# Fitting a nanobody to a cathepsin propeptide inhibitor domain

How does a binder cover greasy side chains when charged ones lie all around them? Burying a hydrocarbon surface is favorable, but taking water from a charge is costly unless a partner replaces it. This site, made of helices and loops, poses that problem. The target is a cathepsin propeptide inhibitor domain-containing protein from Tenebrionidae, possibly one domain of it, and the binder is a nanobody. All structures and outcomes here are computed predictions, and none comes from an experiment.

Target sequence: MDQPVALTEEYIEEKWNEFKEKFRKNYADEEEENYRKGLFITSLKMVEDHNEKYENGLVNYKMGINQYADYSKDEMPSRR

Starting nanobody: EVQLVESGGGLVQAGGSLRLSCVASGITLSGHVLAWYRQPPGNERDWVATILGTSTYYADSVKGRFTVSRDNAKNTLYLQMNSLEPEDTATYYCWDITFSIWGQGTLVTVSS

Predicted structure:
């Protein structure tokens, strides 16, 4: 059964590796990488939830993972 | 019917400890990606911790003080909270990320 909404461990690992390659992520050590991966998992879930709304006709565009997917909200660029 | 029910919240003095539980019914948590979030009064929900397989991930503000774990036989996710600070006051939610299911929350109040 092809169920694109389920975020399994395998799917998350695949998306994490794609993200690091696409955006050339270089983390100082394993501790930082783990912290950033935790943030990335949250961002990935938000994107997947939004895109489920898109599939259900509740919003009119899809989202993607960008270079800030491993940032905390305190680190996000100012909207101004 | 699928439910996640948090418990273990309450009033505790700063420096104290609490263990939160999140019990699932209608689904099996084994193999799922699970998380804890918290919502401080008047604020947005903030990420606390995630468990993925045997790996655990923590927000900077709780690292070293909180431990996420699970007991698959009891279909339960845990959050052990030590060295609690007033800033930890919030409603704590468990979240089954794999299937996008939230619990109803348990209130933790940390007094000085």
């Amino acid at each position: 059964m092809d169920q694109p909404v389920a975020l399994t461990e395998e799917y998350i690992e695949e998306k994490w590796n794609e993200f690091k390659e696409k955006f050339r992520k270089n983390y100082a050590d394993e501790e930082e990488e783990n912290y950033r991966k935790g943030l990335f998992i949250t961002s990935l879930k938000m994107v997947e939830d939004h895109n489920e709304k898109y599939e259900n006709g509740l919003v009119n565009y899809k989202m993607g993972i960008n270079q800030y997917a491993d940032y905390s909200k305190d680190e996000m660029p100012s909207r101004r | 019917e699928v439910q996640l029910v948090e418990s273990g919240g309450g009033l505790v003095q700063a420096g104290g400890s609490l263990r939160l539980s999140c019990v699932a019914s209608g689904i099996t948590l084994s193999g799922h990606v699970l998380a804890w979030y918290r919502q401080p009064p008047g604020n947005e929900r903030d990420w606390v911790a995630t468990i993925l397989g045997t790996s655990t991930y923590y927000a900077d503000s709780v690292k070293g003080r909180f431990t996420v774990s699970r007991d698959n036989a009891k279909n339960t996710l845990y959050l052990q909270m030590n060295s609690l600070e007033p800033e930890d006051t919030a409603t704590y939610y468990c979240w089954d990320i794999t299937f996008s299911i939230w619990g109803q929350g348990t209130l933790v109040t940390v007094s000085s």

Residues are numbered sequentially along each chain, without an antibody numbering scheme. The starting model uses all three binding loops (CDR1, CDR2 and CDR3) and part of the framework, where the binder's Asp46 and Lys63 form salt bridges with target Lys73 and Glu31, respectively. Each step makes one substitution in the binder and is compared with the best design so far.

## Serine 100 to tryptophan

Ser100, in CDR3, only grazes the target's Lys45 and Asp49. If we change it to tryptophan, should we expect the binder to improve?

No, expect a decline. The variant has no reliable modelled pose, so its contacts are unknown. The large ring may be hard to accommodate beside these charged residues. Serine stays.

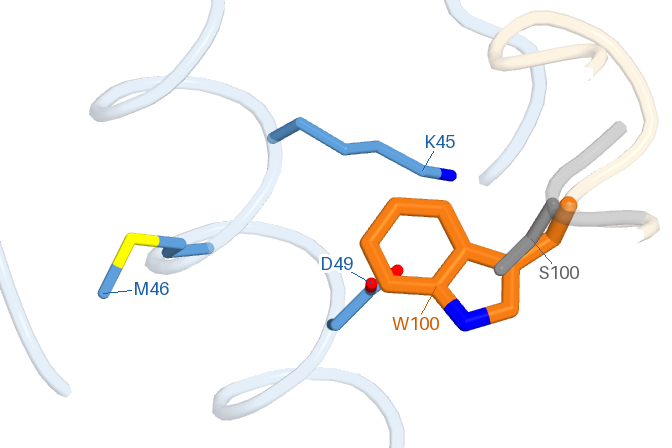
Serine 100 to tryptophan, overlaid on the earlier pose near target Lys45, Met46 and Asp49, with the old side chain gray, the new one orange and target residues blue. Here and below, any dashes link polar atoms that lie close in one sampled model; a bond that most other predictions lack is treated as absent in the text.

## Tyrosine 57 to phenylalanine

Tyr57, in CDR2, lies against target Asn34, Lys37, Gly38 and Ile41 and hydrogen bonds to Lys37. True or false: changing it to phenylalanine weakens predicted binding.

False, predicted binding strengthens, and Phe57 is carried forward. The ring keeps all four neighbors, although the bond to Lys37 disappears, as does one between binder Tyr37 and target Thr42. Packing seems to matter more here than the hydroxyl, whose bond may not repay the cost of shedding water.

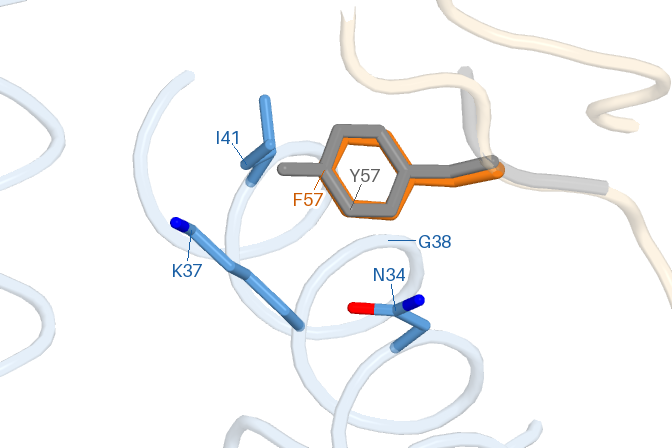
Tyrosine 57 to phenylalanine, with target Asn34, Lys37, Gly38 and Ile41.

## Serine 100 to lysine

In the best design so far, Ser100 hydrogen bonds to target Lys45. Can changing it to lysine be regarded as beneficial?

No, it is predicted to be highly detrimental, and no dependable pose emerges. Lysine cannot accept a hydrogen bond from Lys45 as serine can, and its long side chain may fit poorly.

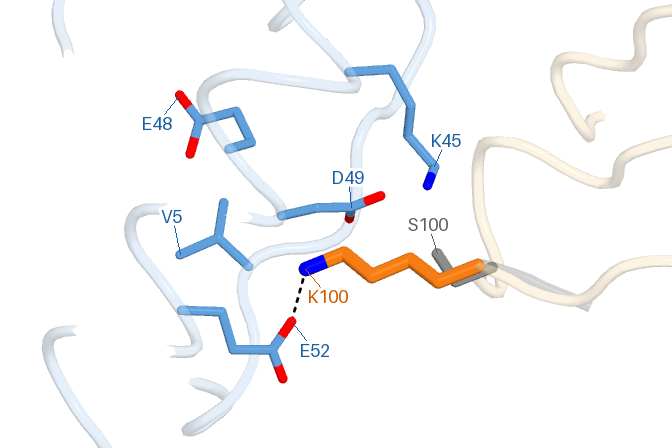
Serine 100 to lysine, with target Val5, Lys45, Glu48, Asp49 and Glu52.

## Threonine 98 to lysine

Thr98, in CDR3, rests on target Leu7 and hydrogen bonds to its backbone through both main chain and side chain. What outcome is expected from changing it to lysine?

Binding is likely to be greatly impaired, and the model cannot place the variant with confidence. Lysine lacks the short-range hydroxyl and the branched shape that appear to fit this target loop.

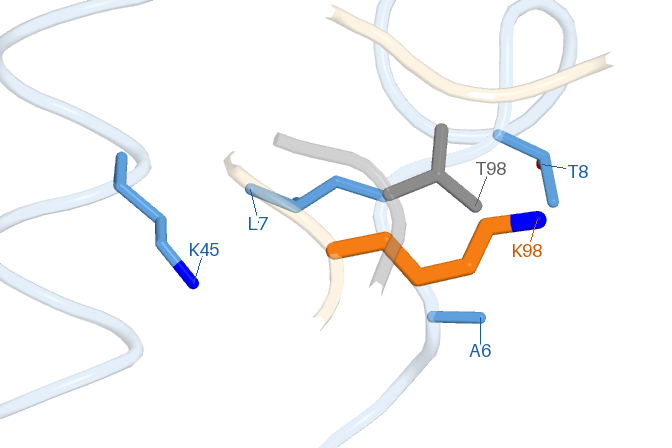
Threonine 98 to lysine, with target Ala6, Leu7, Thr8 and Lys45.

## Alanine 59 to tyrosine

Ala59, in CDR2, makes no consistent contact with the target. If we introduce tyrosine, should we expect an improvement?

Yes, a large one is expected, and Tyr59 is kept. It hydrogen bonds to target Asp74. The rigid ring probably spans a gap that alanine cannot, delivering a hydroxyl donor to the carboxylate.

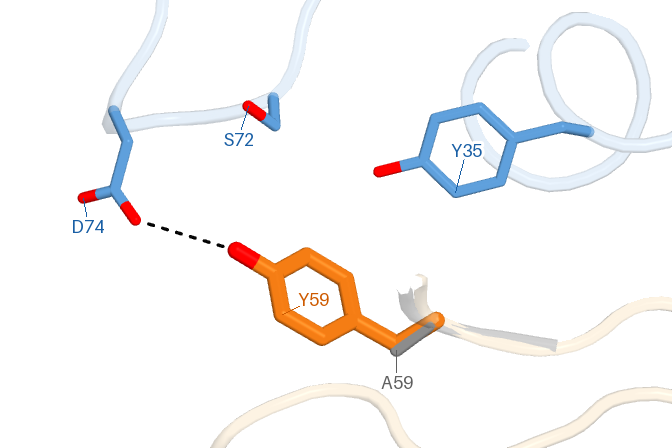
Alanine 59 to tyrosine, with target Tyr35, Ser72 and Asp74.

## Serine 100 to asparagine

Ser100 still hydrogen bonds to target Lys45. True or false: changing it to asparagine makes the nanobody a weaker binder in the model.

True, predicted binding becomes much weaker. Asn100 touches Lys45 but makes no hydrogen bond to it. Polarity alone is apparently insufficient, and the longer amide may be badly placed for the bond.

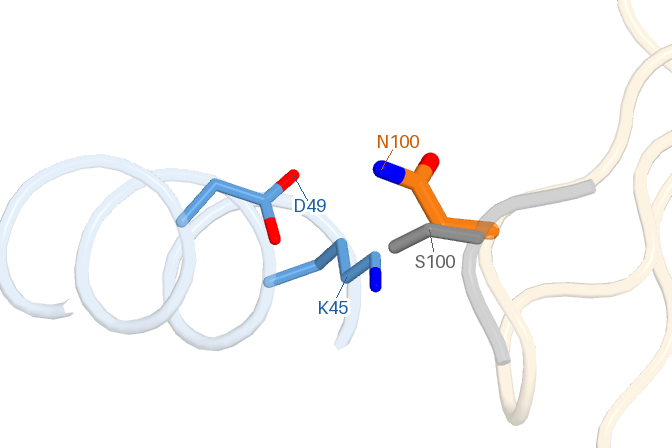
Serine 100 to asparagine, with target Lys45 and Asp49.

## Threonine 98 to serine

Thr98 holds target Leu7 through packing and two hydrogen bonds. Can changing it to serine be regarded as beneficial?

No, it is predicted to be detrimental. Ser98 keeps the side-chain bond to the Leu7 backbone but loses the packing and the bond between main chains. Binder Phe99 also leaves target Ala6. Threonine's methyl group probably helps seat this stretch of CDR3.

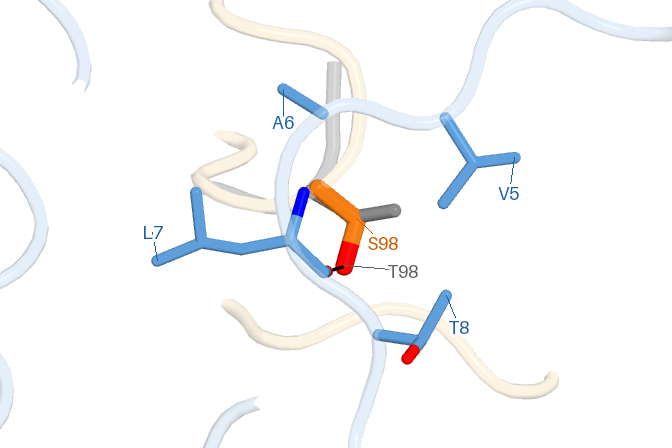
Threonine 98 to serine, with target Val5, Ala6, Leu7 and Thr8.

## Leucine 52 to methionine

Leu52, in CDR2, sits against target Glu9 and Ile12. How is a change to methionine expected to compare with the best design so far?

Binding is likely improved, and Met52 is carried forward. It keeps both contacts and also reaches target Glu13 and Ile41. A slender, flexible, nonpolar chain seems well suited to settling between the two isoleucines.

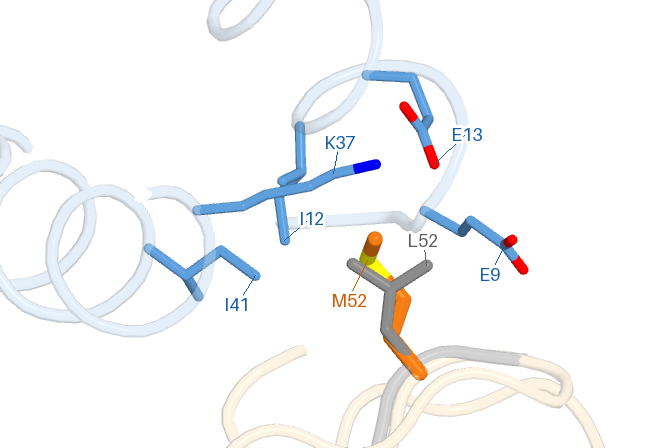
Leucine 52 to methionine, with target Glu9, Ile12, Glu13, Lys37 and Ile41.

## Threonine 98 to phenylalanine

Thr98 remains packed against target Leu7 and bonded to its backbone. If we introduce phenylalanine, should we expect the binder to improve?

No, expect a steep decline. Phe98 lies against target Ala6 and Thr8, but every contact it inherited with Leu7 is gone, and binder Phe99 loses Ala6. Extra hydrophobic surface apparently cannot replace the close backbone pairing.

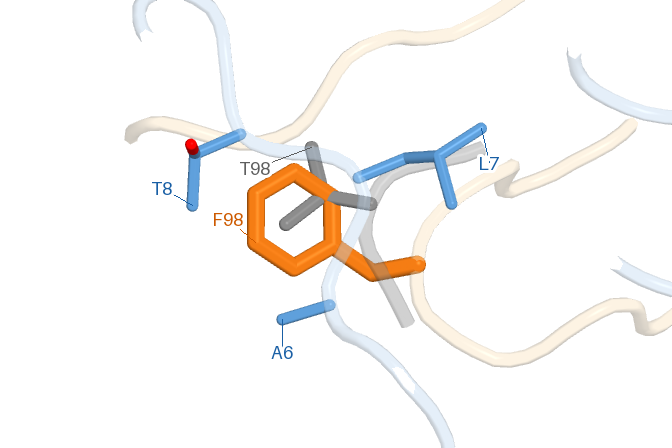
Threonine 98 to phenylalanine, with target Ala6, Leu7 and Thr8.

## Tyrosine 59 to aspartate

Tyr59 hydrogen bonds to target Asp74. True or false: changing it to aspartate weakens predicted binding.

True, the variant is predicted to be weaker. Asp59 loses that bond and only brushes target Tyr35. Like alanine, it is probably too short, and its negative charge is a poor match for Asp74.

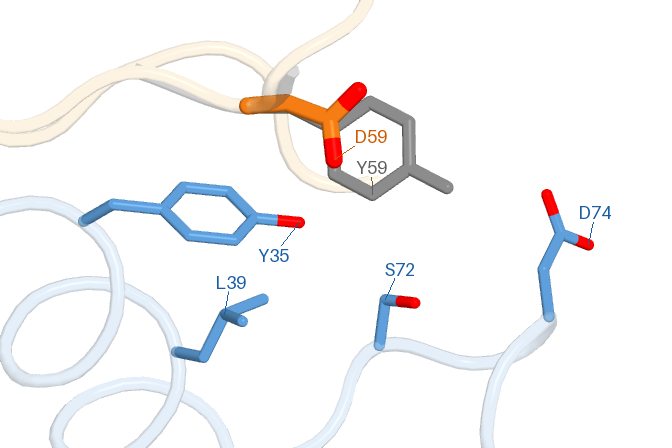
Tyrosine 59 to aspartate, with target Tyr35, Leu39, Ser72 and Asp74.

## Threonine 98 to serine, alongside Met52

The best design so far now has Met52, and Thr98 keeps its packing and both bonds with target Leu7. Can serine at position 98 be regarded as beneficial in this setting?

No, it is again predicted to be detrimental. Only the side-chain bond to Leu7 survives, and binder Phe99 loses target Ala6. Binder Tyr59 gains contact with target Ser72, but the repeated decline supports a role for the missing methyl.

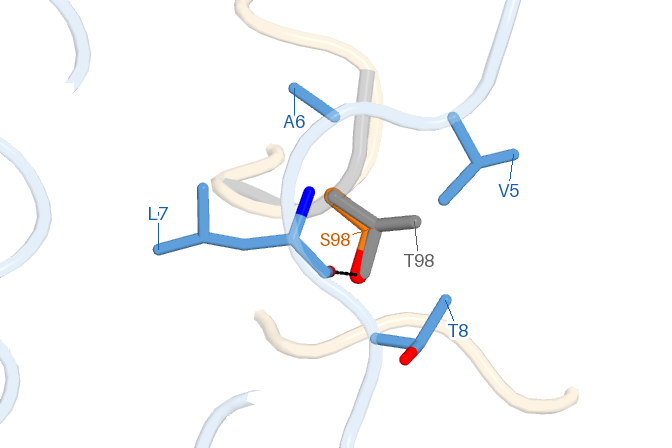
Threonine 98 to serine, with target Val5, Ala6, Leu7 and Thr8.

## Valine 33 to lysine

Val33, in CDR1, is in contact with target Ile12. What is the expected outcome of changing it to lysine?

Binding is likely to be severely impaired, and the variant has no trustworthy pose. A plausible reason is that a long, charged side chain replaces a compact, nonpolar one against a hydrophobic partner.

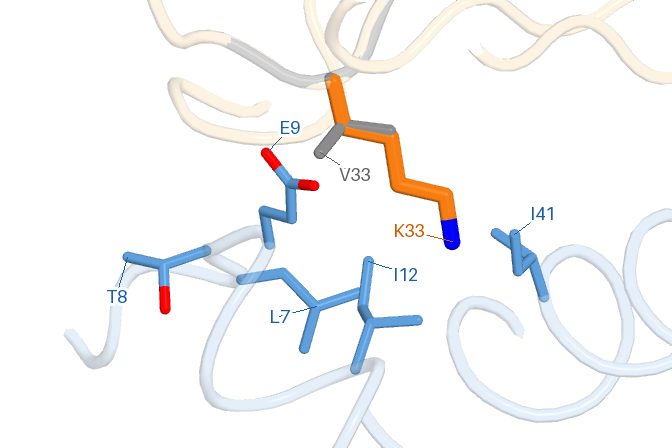
Valine 33 to lysine, overlaid on the earlier pose near target Leu7, Thr8, Glu9, Ile12 and Ile41.

## Phenylalanine 99 to leucine

Phe99, in CDR3, leans on target Ala6. If we introduce leucine, should we expect an improvement?

No, expect no meaningful change, so Phe99 stays. Leu99 makes no lasting target contact, which suggests that touching Ala6 contributes little. The declines at position 98 therefore more likely reflect the loosened hold on Leu7.

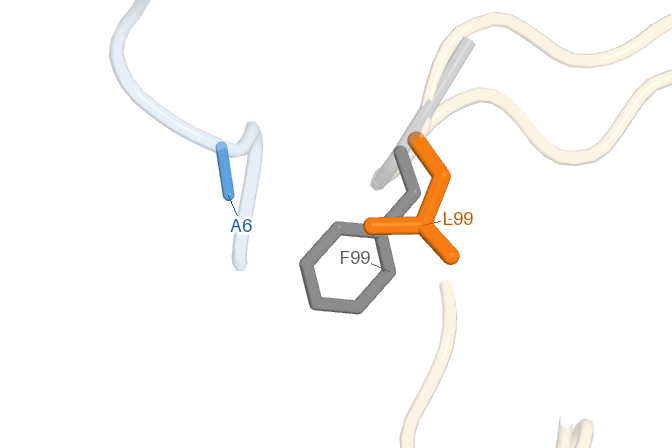
Phenylalanine 99 to leucine, with target Ala6.

## Serine 100 to arginine

Ser100 hydrogen bonds to target Lys45, close to several acidic target residues. True or false: changing it to arginine weakens predicted binding.

True, predicted binding weakens. Arg100 forms salt bridges with target Glu48, Asp49 and Glu52 and bonds to the Val5 backbone, while binder Thr98 gains contact with target Thr8. However, Lys45 loses its hydrogen bonds to both position 100 and the backbone of binder Ile97, and binder Phe99 leaves target Ala6. The salt bridges may not compensate for a larger residue disturbing CDR3.

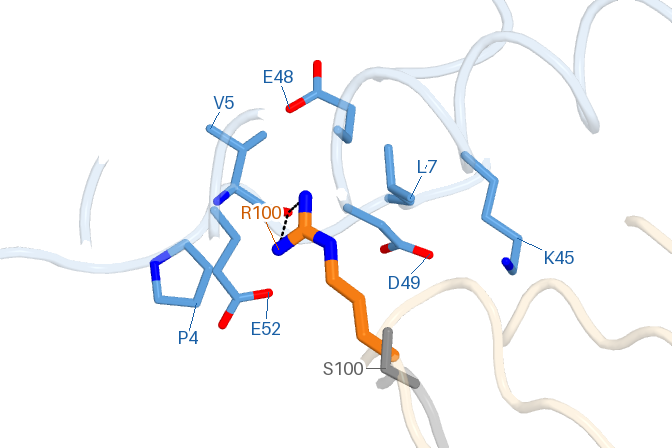
Serine 100 to arginine, with target Pro4, Val5, Leu7, Lys45, Glu48, Asp49 and Glu52.

## Methionine 52 to histidine

Met52 lies against target Glu9, Ile12, Glu13 and Ile41. Can changing it to histidine be regarded as beneficial?

No, it is predicted to be strongly detrimental, with no convincing pose. A rigid, polar ring probably cannot follow this surface as methionine does.

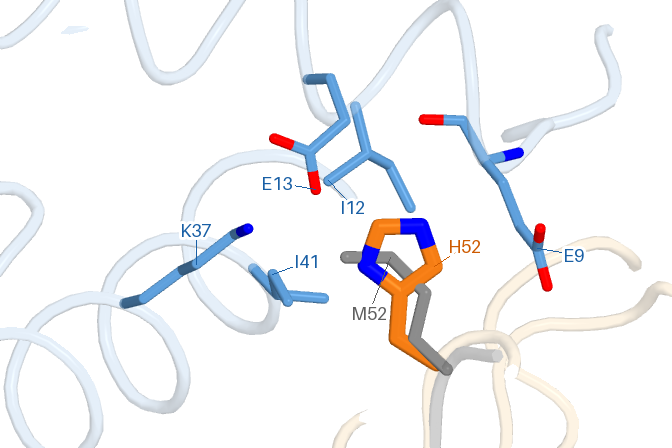
Methionine 52 to histidine, with target Glu9, Ile12, Glu13, Lys37 and Ile41.

## Methionine 52 to tryptophan

Met52 still touches target Glu9, Ile12, Glu13 and Ile41. How is tryptophan expected to compare?

Binding is likely to be far worse. Yet Trp52 keeps those neighbors, adds target Lys37 and hydrogen bonds to Glu9, while binder Tyr37 regains its bond to target Thr42. The contacts do not explain the decline, though both rings tried here fare badly, hinting at a shape constraint.

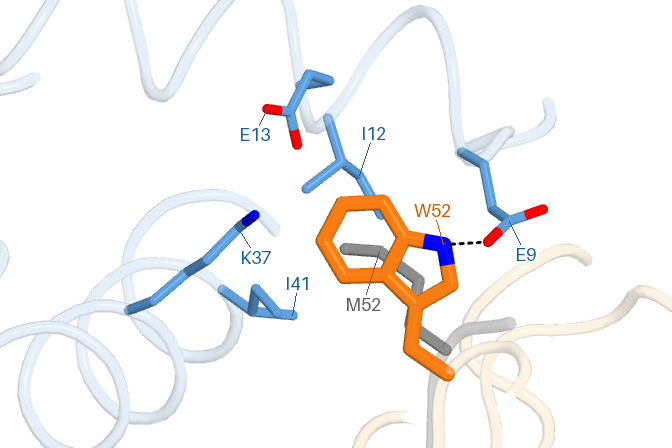
Methionine 52 to tryptophan, with target Glu9, Ile12, Glu13, Lys37 and Ile41.

## Tryptophan 95 to asparagine

Trp95, in CDR3, lies against target Lys45. If we introduce asparagine, should we expect the binder to improve?

Yes, improvement is expected, and Asn95 is kept. It scarcely touches Lys45, but binder Tyr37 now packs against target Thr42 and Lys45, and binder Tyr59 against target Leu39. Binder Ile97 and Ser100 lose their hydrogen bonds to Lys45, and binder Lys63 loses its packing against target Glu31. Removing the bulky ring may let neighboring residues settle closer.

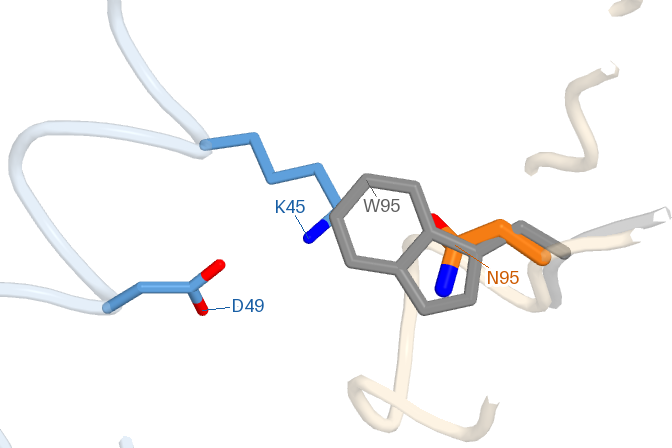
Tryptophan 95 to asparagine, with target Lys45 and Asp49.

## What the predictions favor

The best design overall combines Met52, Phe57, Tyr59 and Asn95. It has a confidently modelled interface and is predicted to bind far better than the starting nanobody.

Final sequence: EVQLVESGGGLVQAGGSLRLSCVASGITLSGHVLAWYRQPPGNERDWVATIMGTSTFYYDSVKGRFTVSRDNAKNTLYLQMNSLEPEDTATYYCNDITFSIWGQGTLVTVSS

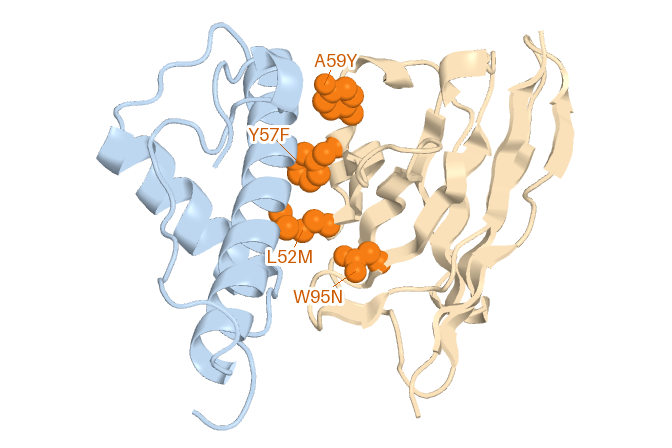
The whole final complex, with the target pale blue, the binder pale orange and the side chains that differ from the start as orange spheres.

The predictions favor nonpolar side chains over the target's helices: compact Val33 on Ile12, flexible Met52 between Ile12 and Ile41, and Phe57 over Gly38 and Ile41. Binder position 59 benefits from a long aromatic donor reaching target Asp74. The framework adds packing from Tyr37, Trp47 and Trp102, plus salt bridges from Glu44 and Asp46 to target Lys73 and from Lys63 to target Glu31, though none of these positions is varied.

In CDR3, the models favor threonine at 98, which offers target Leu7 both packing and hydrogen bonds. Position 100 does best with a small serine, bonded to target Asp49 in the final model. Position 95 prefers asparagine to tryptophan, and position 99 tolerates leucine.

The predictions argue against lysine at 33, histidine or tryptophan at 52, aspartate at 59, any tested replacement at 98 and larger residues at 100. On this target, a side chain that fits tends to do better than one that simply adds contacts.